# Reshaping a minibinder against an antibiotic biosynthesis monooxygenase

The starting design is a 94-residue minibinder that lays two helices against an antibiotic biosynthesis monooxygenase from Alphaproteobacteria. All structures and binding effects here are computed predictions, not measurements.

Target: MPFAITVDFELAEGAREEFLKLVKANAAASVRDEPGCSRFDVLTPRGVGGGGDRVFLYEIYDDRTAFEAHLRTPHFADFDSATRPLVRRKTVVEFDVSEGGAP

Starting design: GPPRFSPEEKRELRRLALADYVRDVRDAERNFREMRRSHEEQLAAAEARGGDPDADAEAARLRDKLARLPRFTADQLDFLPRRFRDALDLIERN

Predicted starting complex, target first:
């Protein structure tokens, strides 16, 4: 059963540009290099008052085992280390995909 | 500046870092076996339905995942010693 997570980042003041650079690199490496990662979307809120300091991730893995393997990759370690001073709050929610049948 | 950790704290932190490293290697090897087994089982099921376009597409996708899995695991196992050494260096410097 596919395993999905969302991550909601609240960023430190002025951190958006550097954070987006780093998270996009992590997203690209995850999809490119991880056989168990099928999706890694980087989302920024739209609208008035914006989400200049908010970034959301939507990630899909084959299962929890694939997600655990993601956490041991060098690209995740690099991202996590480099972004730690840029993040005020990180909220992770896990999901089972209820509609992930065959095409 | 002044050291952040006492000699006793450094010894304990090194012991914990070693324990984490050993666990990480064991878990990476276990994850490889579990992912391989899971994909192999799914591939066998898709191949049993051969001739169905959806099953054939699924089999192709699973073969690709299986082909990429050894290199992915090798890269993790090459990385984990570097992370351990970096942790030890950080403990020593603080």
């Amino acid at each position: 059963m596919p395993f999905a997570i969302t991550v909601d980042f609240e960023l430190a003041e002025g951190a958006r540009e550097e954070f987006l650079k780093l998270v996009k690199a992590n997203a690209a490496a995850s999809v490119r290099d991880e056989p168990g990662c099928s999706r890694f979307d980087v989302l920024t809120p739209r609208g008035v008052g914006g989400g200049g300091d908010r970034v959301f991730l939507y990630e899909i893995y084959d299962d929890r085992t694939a997600f655990e393997a993601h956490l041991r990759t060098p690209h995740f370690a690099d991202f996590d280390s480099a972004t730690r001073p840029l993040v005020r709050r990180k909220t992770v929610v896990e999901f089972d995909v209820s509609e992930g049948g065959a095409p | 500046g002044p050291p952040r950790f006492s000699p006793e704290e450094k010894r304990e932190l090194r012991r914990l870092a070693l324990a984490d490293y050993v666990r990480d290697v064991r878990d990476a090897e276990r994850n490889f076996r579990e992912m391989r087994r899971s994909h192999e089982e799914q591939l066998a099921a898709a191949e049993a339905r051969g001739g169905d376009p959806d099953a054939d597409a699924e089999a192709a996708r699973l073969r690709d995942k299986l082909a990429r899995l050894p290199r992915f695991t090798a890269d993790q196992l090459d990385f984990l010693p570097r992370r351990f050494r970096d942790a030890l260096d950080l403990i020593e410097r603080n």

The binder's first helix runs along a target helix, where its Asp27 forms a salt bridge with the target's Arg72 and its Asn31, Glu34 and Met35 meet the target's Thr65. On the second helix, Lys65, Arg68, Leu69 and Phe72 gather around the target's loop residue Pro35, while Gln76 and Phe79 reach the stretch around the target's Arg72. Each new design applies swaps to the best design so far.

## The aromatic contacts and their neighbours

The first design is F79M+R83E. Phe79 rests on the target's Arg72, Thr73, Pro74 and Ala77, while Arg83 only grazes the target's Leu71. The variant is predicted to bind far more weakly than the start. No reliable pose emerges. Flexible methionine may cover this patch less well than a ring, though the charge reversal could also matter.

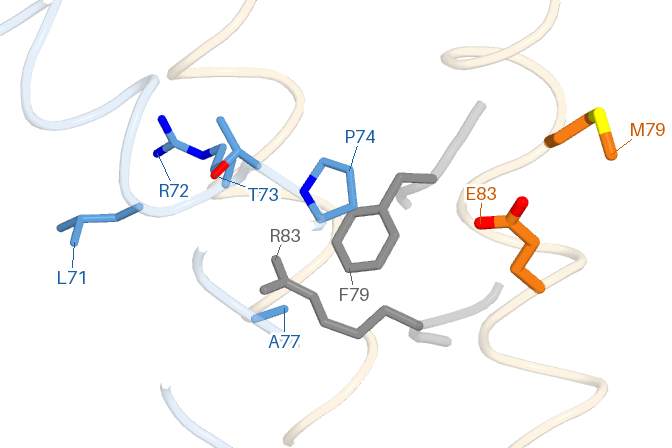
F79M+R83E overlaid on the earlier pose near the target's Leu71 to Pro74 and Ala77, with old side chains gray, new ones orange and target residues blue. These views use one predicted model apiece and draw its polar contacts as dashes; the discussion ignores those that don't recur across predictions.

Next comes R68N+F72Q. Arg68 hydrogen-bonds to the backbone of the target's Arg32 and leans on its Pro35; Phe72 lies against the target's Glu34, Pro35, Ala69 and Thr73. In the prediction, the pair hurts binding badly. The binder has no dependable placement, perhaps because asparagine lacks arginine's reach and glutamine lacks the ring's nonpolar face.

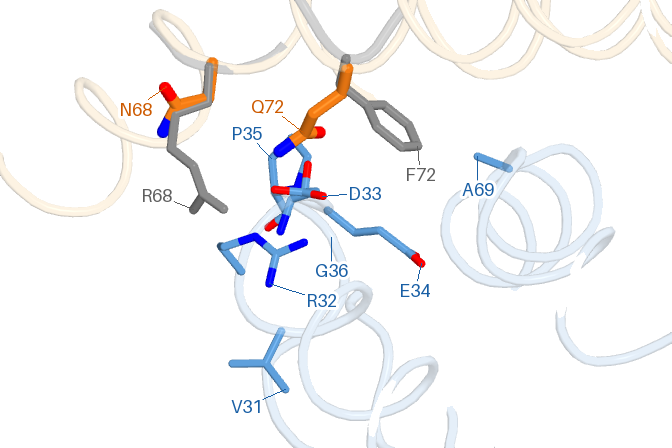
R68N+F72Q overlaid on the earlier pose, by the target's Val31 to Gly36 and Ala69.

In D24H+M35Y, Asp24 starts at the fringe of the target's Arg72, and Met35 sits on the target's Thr65 and Ala66. These swaps are predicted to leave a much poorer binder. With the pose uncertain, one can only suspect that tyrosine crowds the surface or that the lost negative charge matters.

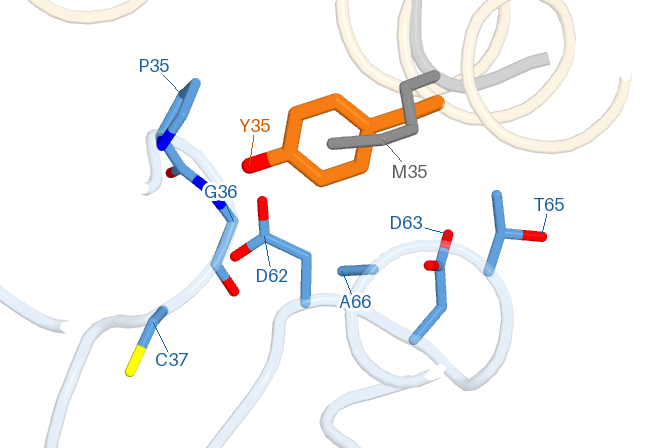
M35Y overlaid on the earlier pose, near the target's Pro35, Asp62, Thr65 and Ala66.

## Between the target's Arg72 and Pro35

D27E+E41A lengthens the acid that pairs with the target's Arg72 and removes one with no lasting target contact. The variant is predicted to bind more strongly, and becomes the best design so far. Glu27 packs against that arginine, despite lying near the target's like-charged Glu68, and Ala41 stays clear of the target. The binder's Asp24 now makes the salt bridge to the arginine, and its Asn31 adds a hydrogen bond. This richer network may explain the gain, although neither swap is tested alone.

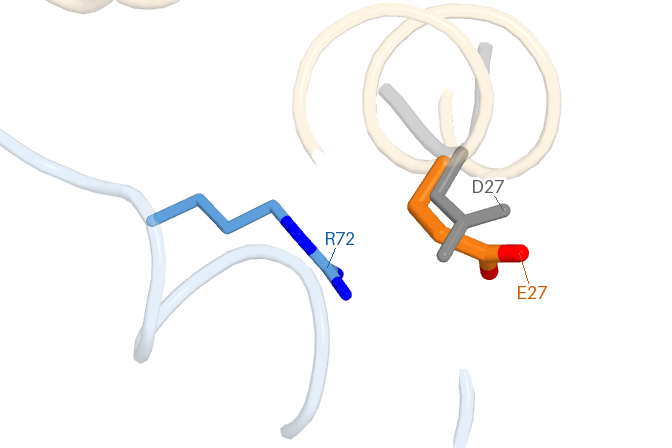
D27E beside the target's Arg72.

E27D+F79M shortens Glu27 again where it meets the target's Arg72, and replaces the ring lying on the target's Thr73, Pro74 and Ala77. Predicted binding suffers greatly, and no trustworthy pose remains. Since the start holds its pose with Asp27, suspicion falls mainly on Met79.

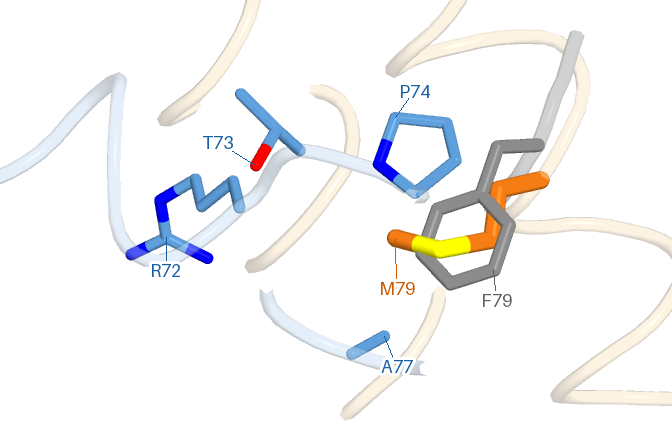
F79M with the target's Arg72, Thr73, Pro74 and Ala77.

E34T+R68F changes two hydrogen-bonding residues: the binder's Glu34, paired with the target's Thr65, and Arg68, paired with the backbone of the target's Arg32. The expected result is a far poorer binder. Thr34 merely rests on the threonine, and Phe68 on the target's Asp33 and Pro35. Both hydrogen bonds vanish, as does the one from the binder's Asn31, and added packing apparently cannot replace them.

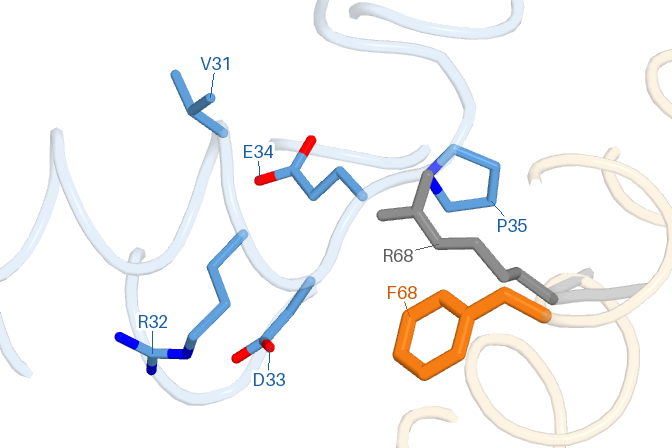
R68F against the target's Val31 to Pro35.

D24F+F79Q replaces Asp24, now salt-bridged to the target's Arg72, and Phe79, which covers the target's Thr73, Pro74 and Ala77. The variant is modelled as binding much more weakly than the best design so far. Its placement is unresolved; losing a charge pair and a packing ring together is a plausible cause.

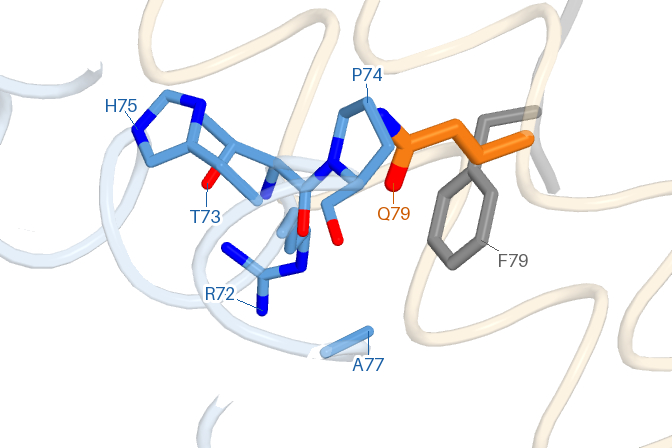
F79Q overlaid on the earlier pose, by the target's Arg72 to His75 and Ala77.

D24E+S38N alters the same partner of the target's Arg72, along with Ser38, which brushes the target's Asp63. The swaps seem to matter little for predicted binding, and are not carried forward. Glu24 preserves the salt bridge and Asn38 hydrogen-bonds to that aspartate, while the binder's Phe79 slips off the target's Thr73. Either acid appears to serve at position 24.

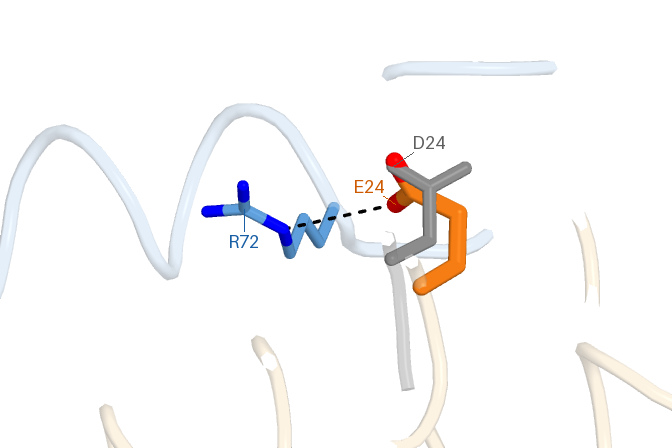
D24E beside the target's Arg72.

E34N+R68W returns to the residues that hydrogen-bond to the target's Thr65 and Arg32 backbone. It is predicted to leave the binder far poorer. Trp68 spreads over the target's Arg32 to Pro35 without the backbone bond, and Asn34 makes no stable contact. The binder's Asp24 and Asn31 also lose their bonds to the target's Arg72, suggesting a disturbance that spreads across the interface.

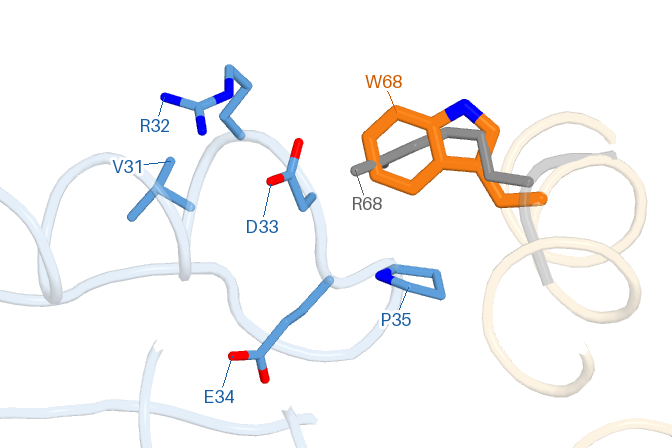
R68W against the target's Val31 to Pro35.

In R30W+L69F, Arg30 has a salt bridge with the target's Glu68, and Leu69 only skims the target's Pro35. The variant is predicted to bind less strongly. Phe69 does settle on the proline, and Glu27 gains a salt bridge to the target's Arg72. However, Trp30 finds no steady partner and the binder's Glu34 loses its hydrogen bond, losses that probably outweigh the gains.

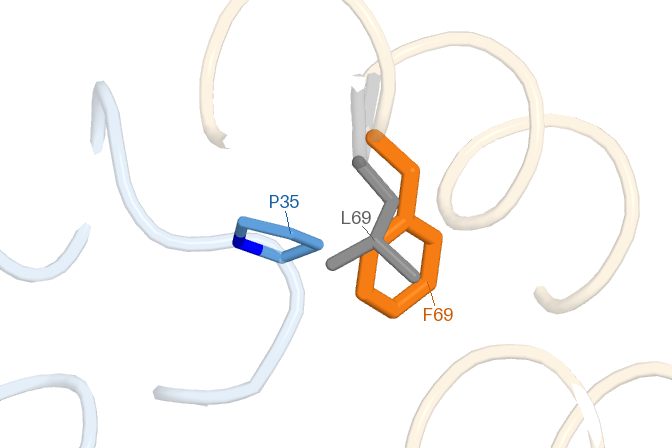
L69F beside the target's Pro35.

E27I+F72Y changes Glu27, lying on the target's Arg72, and Phe72, lying on the target's Glu34, Pro35, Ala69 and Thr73. The pair hurts predicted binding. Tyr72 keeps the ring's packing and adds hydrogen bonds to the target's Glu34 and Ala69 backbone. Ile27 still touches the arginine, but the binder's Asn31 loses its bond there and its Arg23 comes near that like charge. Removing the acid may cost more than the hydroxyl supplies.

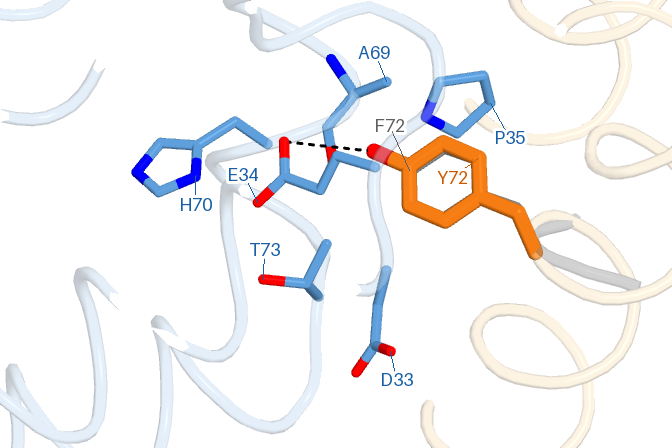
F72Y among the target's Asp33 to Pro35, Ala69, His70 and Thr73.

## The rim and the approach to Thr65 on the target

H39L+D86E replaces His39, hydrogen-bonded to the target's Asp62, and Asp86, which has no regular target contact. The predicted result is a better binder, and both swaps are kept. Leu39 hardly reaches the aspartate, Glu86 stays away from the target, and the binder's Lys65 loses its bond to the backbone of the target's Pro35. The contacts do not explain this gain.

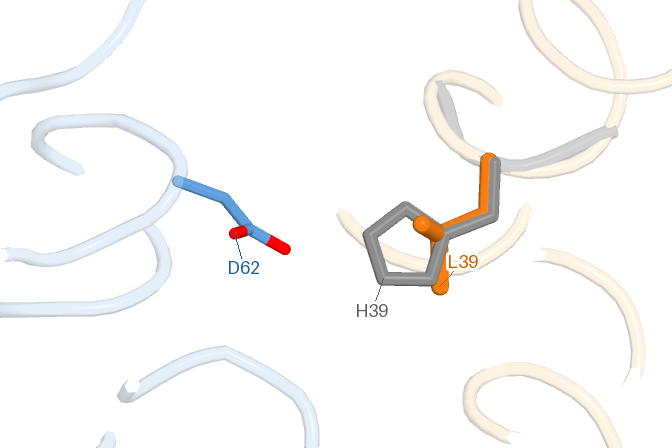
H39L near the target's Asp62.

N31Y+R68Y replaces Asn31, which packs on the target's Thr65 and Ala69 and hydrogen-bonds to its Arg72, and Arg68, the partner of the target's Arg32 backbone. The variant is expected to bind far more weakly. No convincing pose is found. Tyrosine may be too bulky at 31 and a poor mimic of arginine at 68.

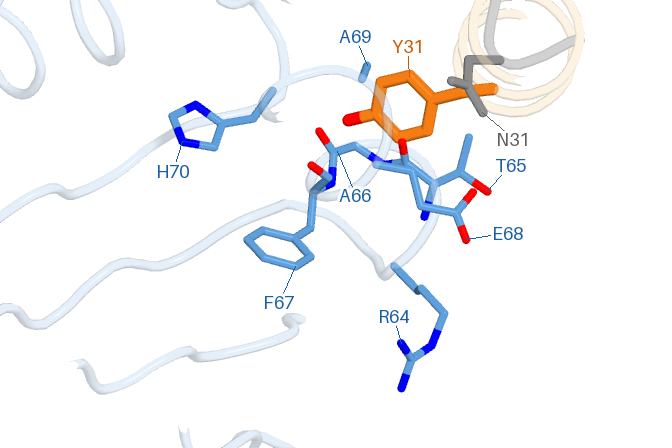
N31Y overlaid on the earlier pose, along the target's Arg64 to His70.

A74R+F84Y changes two binder residues that lack steady contact with the target. The pair helps predicted binding and joins the best design so far. Neither new side chain engages the target, but the binder's Lys65 regains its backbone bond and its Phe79 again packs on the target's Arg72. Any benefit is presumably indirect, perhaps through how the second helix sits.

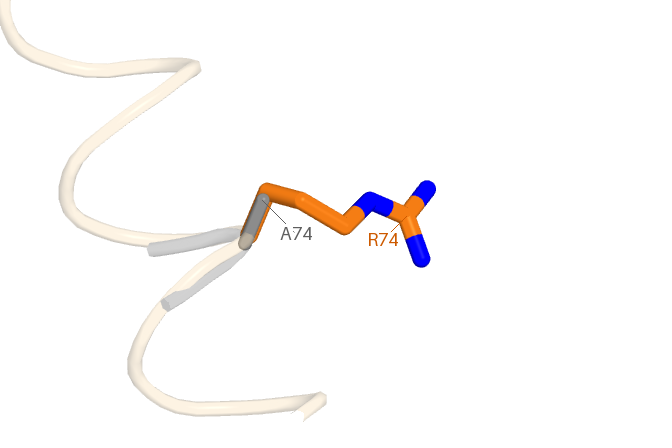
A74R, with no target residue close enough to draw.

N31E+F79H changes Asn31, here hydrogen-bonded to the target's Glu68 and Arg72, and Phe79, resting on the target's Arg72, Thr73, Pro74 and Ala77. It is predicted to leave a better binder, and is carried forward. Glu31 forms a salt bridge with the arginine and packs along the target's Thr65, Glu68 and Ala69, despite the like charge of that glutamate. His79 keeps the threonine and proline contacts, while the binder's Arg83 picks up the target's Ala77; Lys65 again loses its backbone bond. The new charge pair may drive the gain, with histidine preserving a flat ring that methionine and glutamine lack.

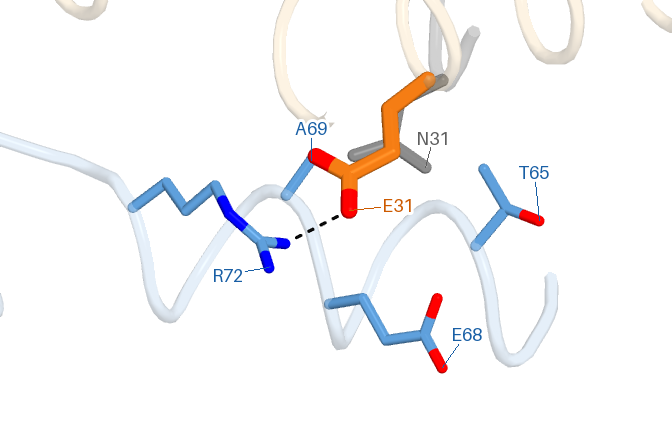
N31E among the target's Thr65, Glu68, Ala69 and Arg72.

## The contacts around the target's Asp62 and Pro35

In A28V+K65L, Ala28 lightly touches the target's Arg72, while Lys65 lies on the target's Pro35 and forms a salt bridge with its Asp62. The variant is predicted to bind much less strongly. Val28 packs on the arginine and Leu65 keeps the proline contact, but the salt bridge is gone, and the binder's Arg68, Gln76 and His79 each shed a contact. The lysine's charge may help hold the second helix in place.

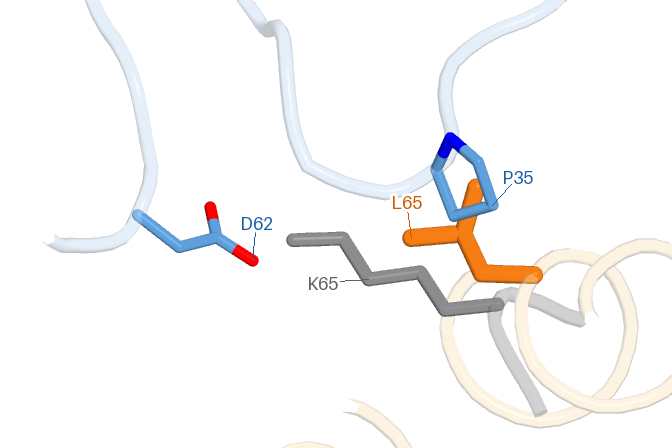
K65L with the target's Pro35 and Asp62.

R68G+F72P replaces two residues flanking the target's Pro35, the backbone-bonding arginine and the broadly packed phenylalanine. The pair does great harm to predicted binding, and leaves no credible pose. Besides stripping away large side chains, glycine and proline both tend to destabilize helices.

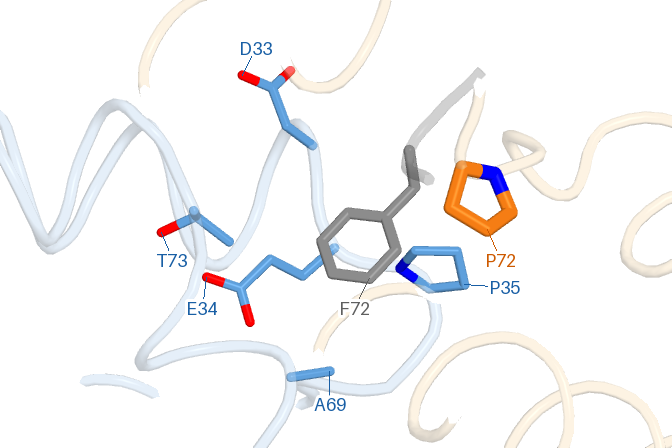
F72P overlaid on the earlier pose, near the target's Asp33 to Pro35, Ala69 and Thr73.

M35L+K65M changes Met35, resting on the target's Ala66, and Lys65, which touches the target's Pro35 and pairs with its Asp62. The computed outcome is a far poorer binder, with no settled placement. Methionine, like leucine, cannot supply the salt bridge at 65, and a branched side chain may also fit less well at 35.

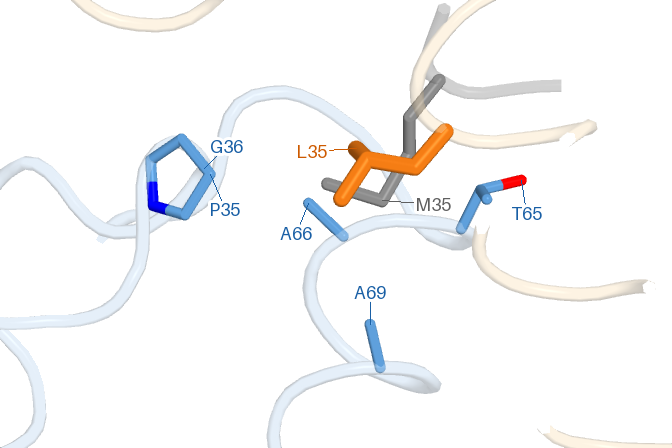
M35L near the target's Pro35, Gly36, Thr65, Ala66 and Ala69.

## What the target wants from a binder

The best design overall carries D27E+N31E+H39L+E41A+A74R+F79H+F84Y+D86E. It is predicted to bind far better than the start, with a confidently modelled interface.

Final design: GPPRFSPEEKRELRRLALADYVRDVREAEREFREMRRSLEAQLAAAEARGGDPDADAEAARLRDKLARLPRFTRDQLDHLPRRYREALDLIERN

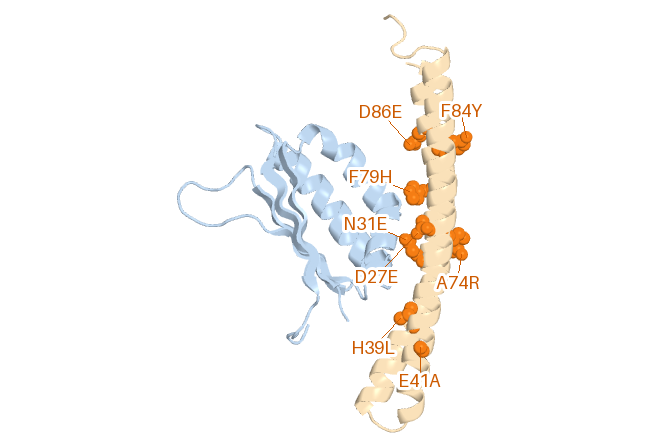
The final complex, with the target pale blue, the binder pale orange and side chains that differ from the start as orange spheres.

The predictions favor acids around the target's Arg72: aspartate or glutamate at binder position 24, and glutamate at 27 and 31. Nearby, the better designs keep Arg30 paired with the target's Glu68, the binder's Glu34 bonded to the target's Thr65, and Met35 on the target's Ala66.

On the second helix, they favor long, positive side chains, with Lys65 reaching the target's Asp62 and Arg68 reaching its Arg32 backbone. Flat rings suit the packing sites: phenylalanine at 72 against the target's Pro35, and histidine or phenylalanine at 79 against the target's Thr73 and Pro74.

The predictions disfavor trading these charged or hydrogen-bonding residues for nonpolar or aromatic ones, even when packing increases, and disfavor removing either ring. The rim, including positions 39, 41, 74, 84 and 86, appears more open to change. Because every swap comes with a partner, these preferences remain inferences about individual positions.